# Substitutions in a minibinder against a MoaF-like protein

The target is a MoaF-like domain-containing protein from Pseudomonadota.

Target sequence: MTMSLDRFPVGMKMDVSYPEFQVSLTLLSTTQLKFEIREGPFARAEVVDIDVLPLGNGLFAVSWQEKNGAAVASIQDHDRHLVHSFAALSSGELRRMTGTFTITRPSDVAGDEGARSQPVLNVANHQQTETRHG

Starting minibinder: LNLKDHYEIFKDPEKGKEFLSKNKGATRFQSEAFQEDQDELYKYLAGIKDGIREKYGKNSPEYKAFRADQDKITDALNIINKEAQ

All structures and binding changes described here are computed predictions, not measurements.

## Trial 1: Gly51Lys and Lys55Arg

Against the parent, here the starting design, the Gly51Lys/Lys55Arg variant loses heavily on predicted affinity. Neither position in the binder's helix 4 has a steady target contact in the parent, and the variant cannot be placed reliably, so the contacts offer no explanation.

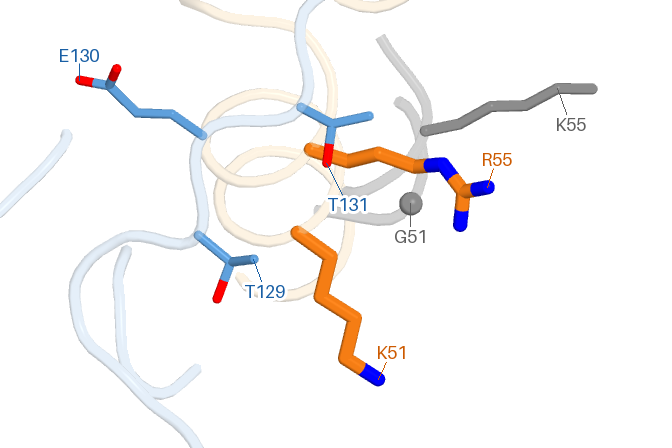
Gly51Lys and Lys55Arg, overlaid on the parent's pose near target Thr129, Glu130 and Thr131, with old side chains gray, new ones orange and target residues blue. These views use one predicted model apiece and draw its polar contacts as dashes; only those that persist from model to model count as bonds in the text.

## Trial 2: Glu40Leu

In terms of predicted binding, Glu40Leu is a long step backward from the parent. Binder Glu40, in helix 4, makes no lasting contact with the target, yet replacing its carboxylate with a hydrocarbon leaves no dependable binding pose. Any role it has appears indirect.

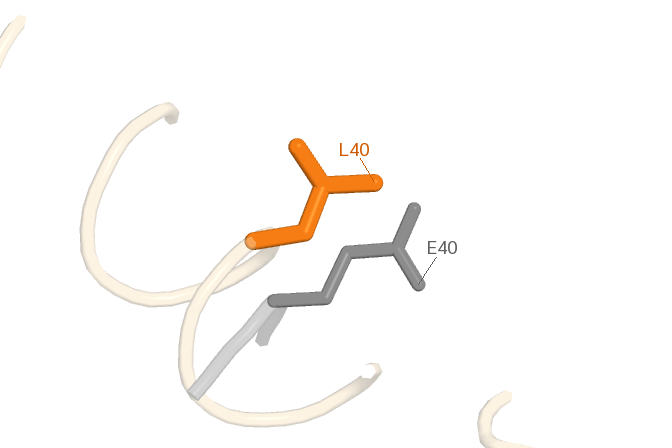
Glu40Leu overlaid on the parent's pose, with no target residue near enough to draw.

## Trial 3: Arg53Lys and Asn59His

Given Arg53Lys and Asn59His, the variant is expected to fall far short of the parent in binding. Binder Arg53, in helix 4, grazes target Thr31; the shorter lysine loses that touch, and the binder shifts. Loop position 59 has no steady contact either way. So faint a lost contact hardly explains the result.

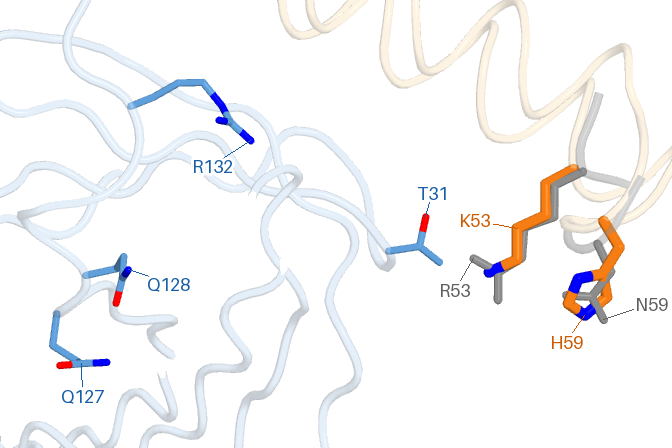
Arg53Lys and Asn59His, with target Thr31, Gln127, Gln128 and Arg132.

## Trial 4: Lys43Met

Against the parent, the Lys43Met variant wins on predicted affinity. Binder Lys43, in helix 4, only brushes target Leu28, whereas methionine packs against Leu28, Gly11 and Asp108. The pose adjusts, and binder Asp39 gains a salt bridge to target Arg105. An uncharged, greasy chain probably suits the leucine surface better than one ending in a charge. This variant becomes the parent.

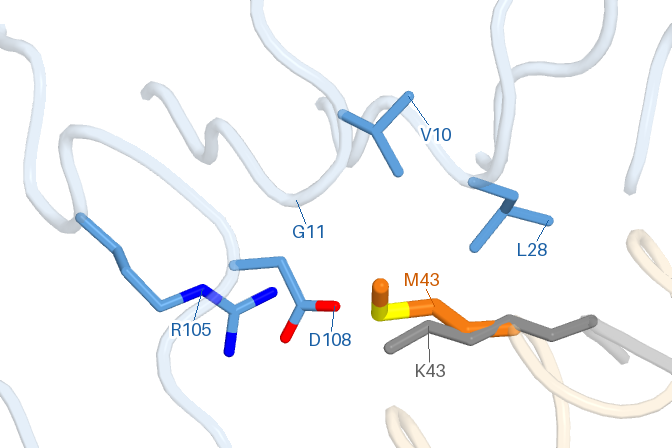
Lys43Met, with target Val10, Gly11, Leu28, Arg105 and Asp108.

## Trial 5: Thr74Tyr

For modelled binding, Thr74Tyr is a major setback from the parent. Binder Thr74, in helix 5, lies lightly against target Ala45, Glu46 and Val47. Tyrosine packs on Val47, but the binder moves: its Gln70 no longer packs on Val47, nor its Asn78 on target Arg44. The ring seems too bulky here, gaining its contact at its neighbors' expense.

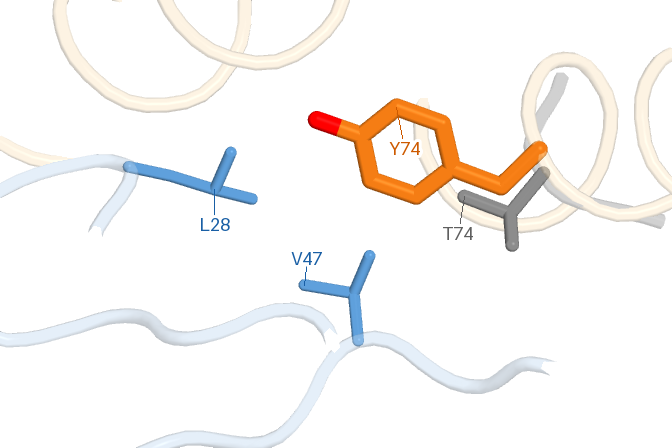
Thr74Tyr, with the parent overlaid on the new pose beside target Leu28 and Val47.

## Trial 6: Lys24Phe and Asn78Tyr

Given Lys24Phe and Asn78Tyr, the variant is expected to surpass the parent in binding. Binder Asn78, in helix 5, packs on target Arg44 and Ala45 and hydrogen-bonds to the Ala45 backbone. Tyrosine extends the packing to target Glu36 and Ala43 and hydrogen-bonds instead to the backbone of Ile37 and Arg44.

As the pose shifts, binder Thr74 settles onto target Ala45 and Glu46, while salt bridges from binder Asp39 to target Lys34 and from binder Arg67 to target Asp49 disappear. Loop position 24 has no steady contact before or after. The ring's broad coverage of the target's strands is the likelier source of the gain, but neither substitution is tested alone. Both pass into the new parent.

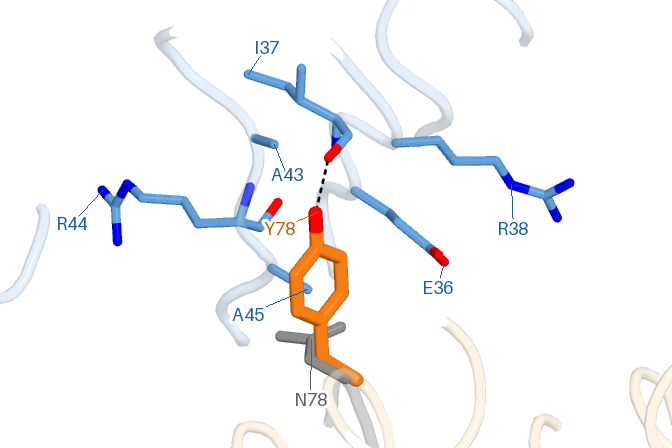
Asn78Tyr, with the parent overlaid on the new pose beside target Glu36, Ile37, Arg38, Ala43, Arg44 and Ala45.

## Trial 7: Leu1Met and Glu40Leu

Against the parent, the Leu1Met/Glu40Leu variant loses badly on computed affinity. The binder's first residue forms no steady contact in either form. Leu40, unlike glutamate, packs on target Pro119 in a shifted pose, so an added nonpolar contact does not ensure a predicted gain.

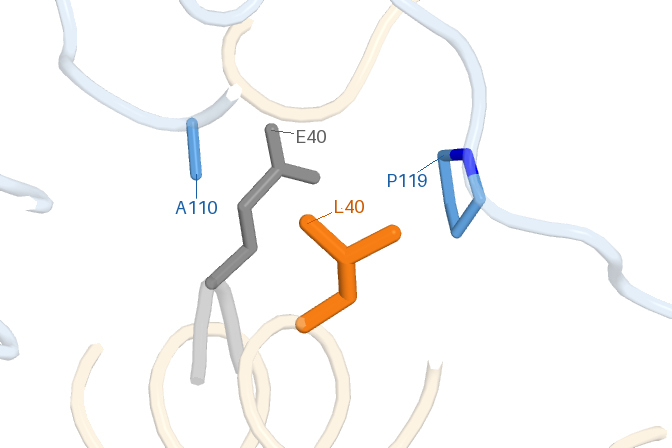
Glu40Leu, with the parent overlaid on the new pose beside target Ala110 and Pro119.

## Trial 8: Glu40Leu and Gly47Gln

In predicted binding, Glu40Leu with Gly47Gln is a step backward from the parent. Leu40 now packs on target Val109, while position 47, also in helix 4, stays without a steady partner. The binder shifts, and its Ala46 and Lys49 lose their hydrogen bonds to target Gln32. Lys49 also gives up its salt bridge to target Asp49 and bonds to Thr31 instead. Binder Arg67 engages target Asp49 and the Val47 backbone, apparently without making up the loss.

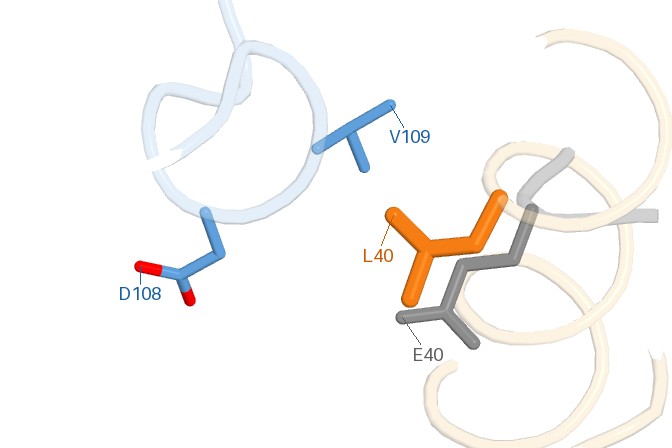
Glu40Leu, with target Asp108 and Val109.

## Trial 9: Lys49Arg and Glu54Asp

With Lys49Arg and Glu54Asp, the variant is expected to fall short of the parent in binding. Both sit in helix 4, where position 54 has no steady contact before or after. Like lysine, Arg49 packs on target Gln32 and pairs with target Asp49, but its hydrogen bond moves from Gln32 to Thr31.

In the shifted pose, binder Ala46 and Asp50 also lose hydrogen bonds to Gln32, and binder Gln70 slips off target Val47. New contacts, from binder Met43 to target Val10 and from binder Arg67 to target Asp49 and the Val47 backbone, do not seem to compensate. As in trial 8, the decline accompanies a loosened network around Gln32.

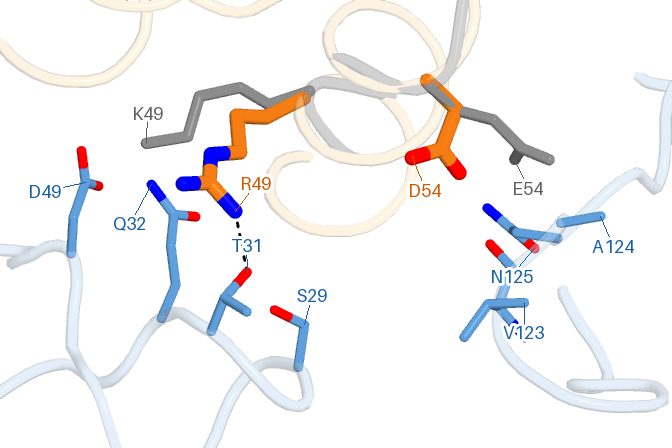
Lys49Arg and Glu54Asp, with the parent overlaid on the new pose beside target Ser29, Thr31, Gln32, Asp49, Val123, Ala124 and Asn125.

## Trial 10: Glu40Leu

Against the current parent, Glu40Leu alone loses heavily on predicted affinity. As in trial 2, the glutamate has no steady target partner and the leucine variant finds no reliable pose. The substitutions adopted since then do not make it tolerable.

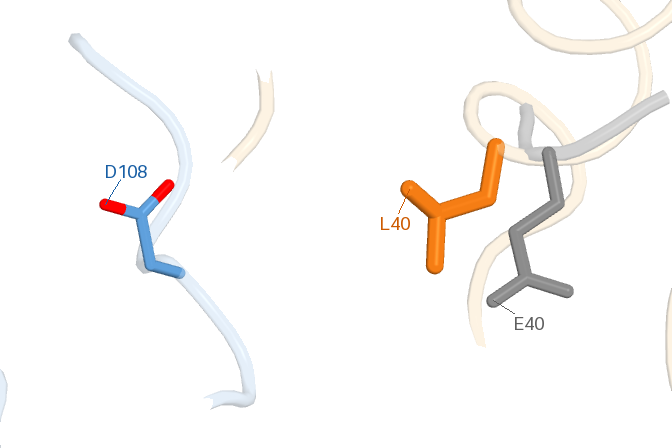
Glu40Leu, with target Asp108.

## Trial 11: Glu40Gln and Lys49Glu

In terms of modelled binding, Glu40Gln with Lys49Glu is a large retreat from the parent. No trustworthy pose emerges. Binder Lys49 hydrogen-bonds to target Gln32 and pairs with target Asp49, so glutamate would plausibly turn attraction to that aspartate into repulsion. Neutralizing binder Glu40 may also contribute.

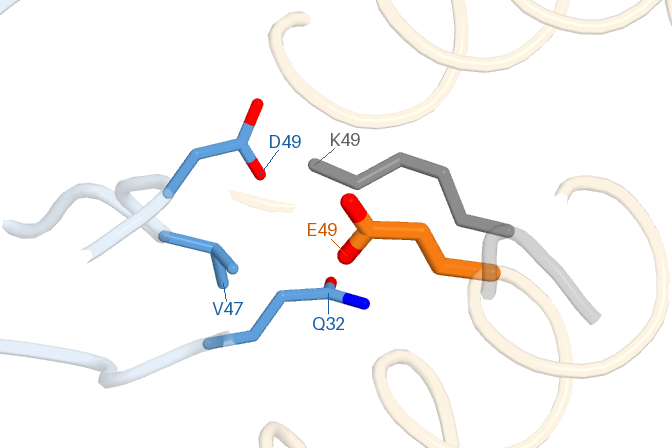
Lys49Glu overlaid on the parent's pose, with target Gln32, Val47 and Asp49.

## Trial 12: Met43Leu and Tyr78Phe

Given Met43Leu and Tyr78Phe, the variant is expected to roughly equal the parent in binding. Although the pose shifts, Leu43 packs on target Leu28 as methionine does. Phe78 keeps the packing on target Glu36, Ala43, Arg44 and Ala45 but lacks tyrosine's hydrogen bonds to the target backbone. Unless the substitutions offset each other, the ring matters more than its hydroxyl. The parent is retained.

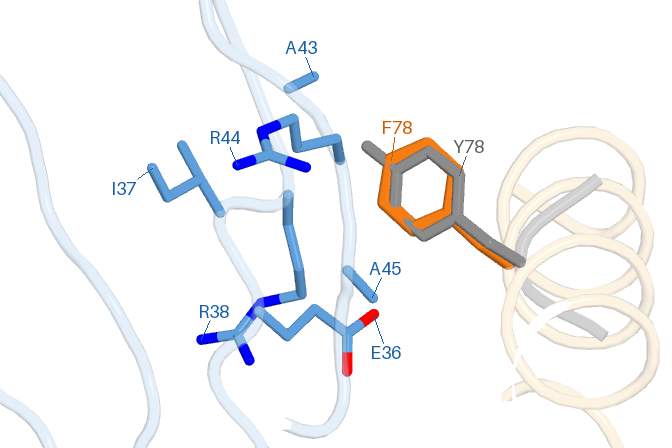
Tyr78Phe, with target Glu36, Ile37, Arg38, Ala43, Arg44 and Ala45.

## Trial 13: Met43His

Against the parent, the Met43His variant loses by a wide margin on predicted affinity. Histidine still packs on target Leu28 and adds a hydrogen bond to its backbone, while a shift restores the salt bridge from binder Arg67 to target Asp49. These gains do not explain the loss. Taken with lysine, methionine and leucine, the result suggests that this site prefers a nonpolar chain to a charged or polar group.

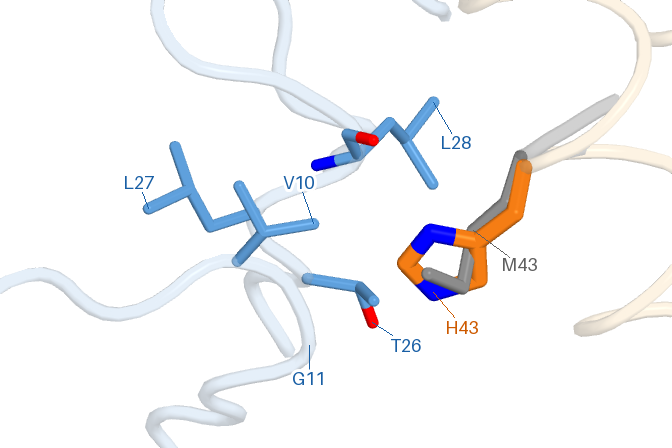
Met43His, with target Val10, Gly11, Thr26, Leu27 and Leu28.

## Trial 14: Gly47Gln and Asp69Thr

For computed binding, Gly47Gln with Asp69Thr is a long step down from the parent. Neither binder Gly47 in helix 4 nor Asp69 in helix 5 steadily touches the target, and the variant has no convincing pose. The contacts leave the cause open.

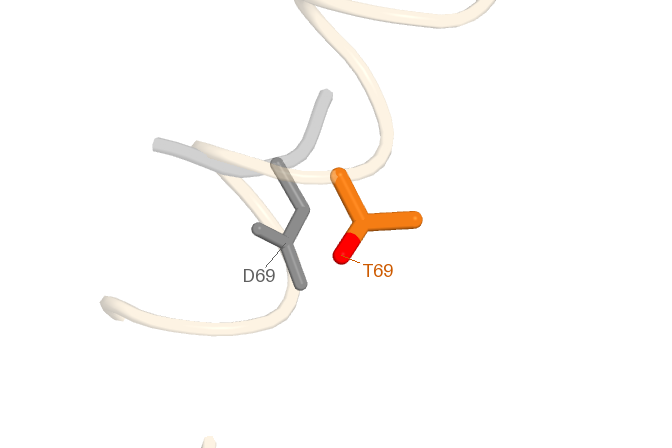
Asp69Thr overlaid on the parent's pose, with no target residue in drawing range.

## Trial 15: Ala65Ser

With Ala65Ser, the variant is expected to bind about as well as the parent. The pose shifts, but neither side chain at this helix 5 position has a steady target contact, and the added hydroxyl seems immaterial. The parent stays.

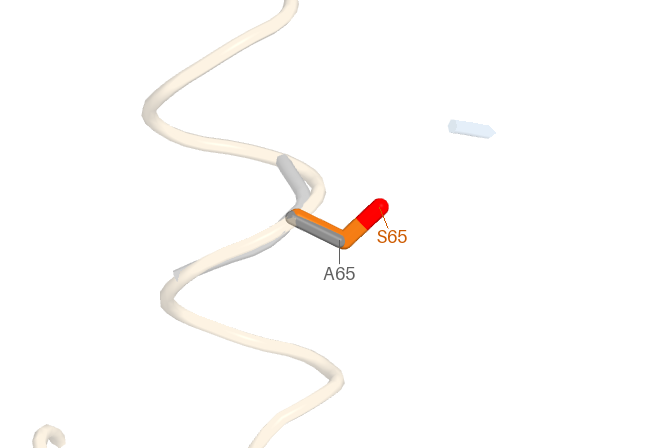
Ala65Ser, with the parent overlaid on the new pose and no target residue near enough to draw.

## Trial 16: Glu62Gln

Against the parent, the Glu62Gln variant roughly ties on predicted affinity. Neither residue holds a contact with the target from this spot in helix 5, so its charge appears dispensable. The substitution is not carried forward.

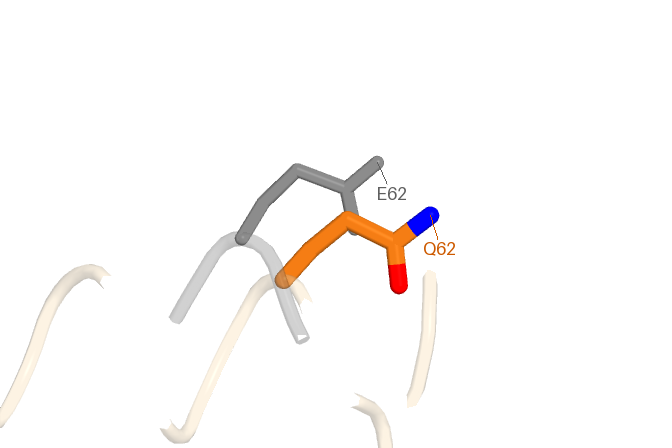
Glu62Gln, with no target residue close enough to show.

## Trial 17: Glu40Ile

In terms of predicted binding, Glu40Ile is a large step backward from the parent, and no reliable pose is found. Every variant that replaces binder Glu40 fares worse, although the glutamate has no steady target contact. It may support the binder's own structure or charge balance, but the contacts cannot settle this.

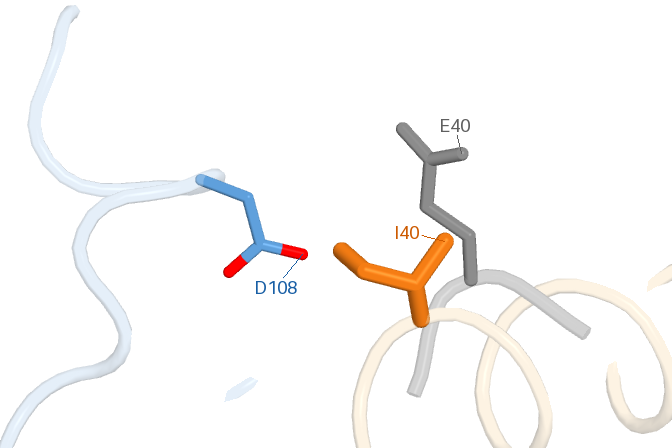
Glu40Ile overlaid on the parent's pose, with target Asp108.

## The final design

The best design is the trial 6 variant, carrying Lys24Phe, Lys43Met and Asn78Tyr. It is predicted to bind far better than the starting design, with a confidently modelled interface.

Final sequence: LNLKDHYEIFKDPEKGKEFLSKNFGATRFQSEAFQEDQDELYMYLAGIKDGIREKYGKNSPEYKAFRADQDKITDALYIINKEAQ

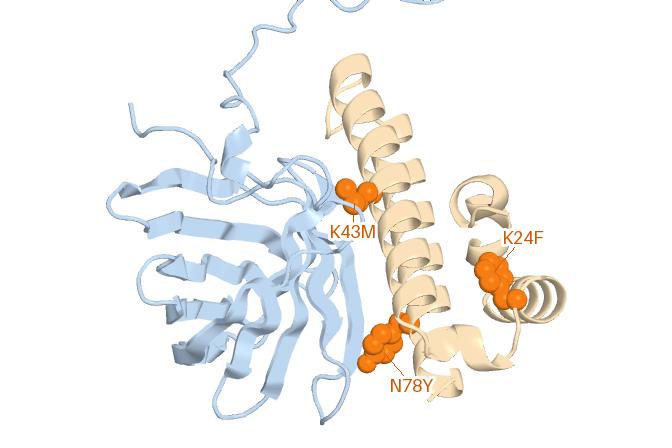
The final complex, with the target pale blue, the binder pale orange and side chains that differ from the start as orange spheres.

## What this target wants from a binder

The predictions favor nonpolar packing around target Leu28. Binder Tyr42 covers Leu28, Lys34 and Val47, with Ala46 and position 43 also resting on Leu28. Position 43 suits methionine, and probably leucine, better than lysine or histidine.

They also favor an intact polar network around target Gln32, which hydrogen-bonds to binder Lys49, Asp50, Gln70 and the Ala46 backbone. Binder Asp50 also reaches target Ser29 and Thr31, Arg53 holds Thr31, and Lys49 and Tyr63 engage target Asp49. Lysine looks the safest choice at binder position 49, although its replacements are tested only in pairs. Further salt bridges join binder Asp39 to target Lys13 and binder Asp75 to target Lys67.

Along the target's strand from Ala43 to Val47, the models favor an aromatic ring at binder position 78 and the compact threonine over tyrosine at 74. Binder positions 62 and 65 tolerate the mild changes tried. The predictions argue against replacing binder Glu40, and against adding a contact at the cost of the established packing and hydrogen bonds.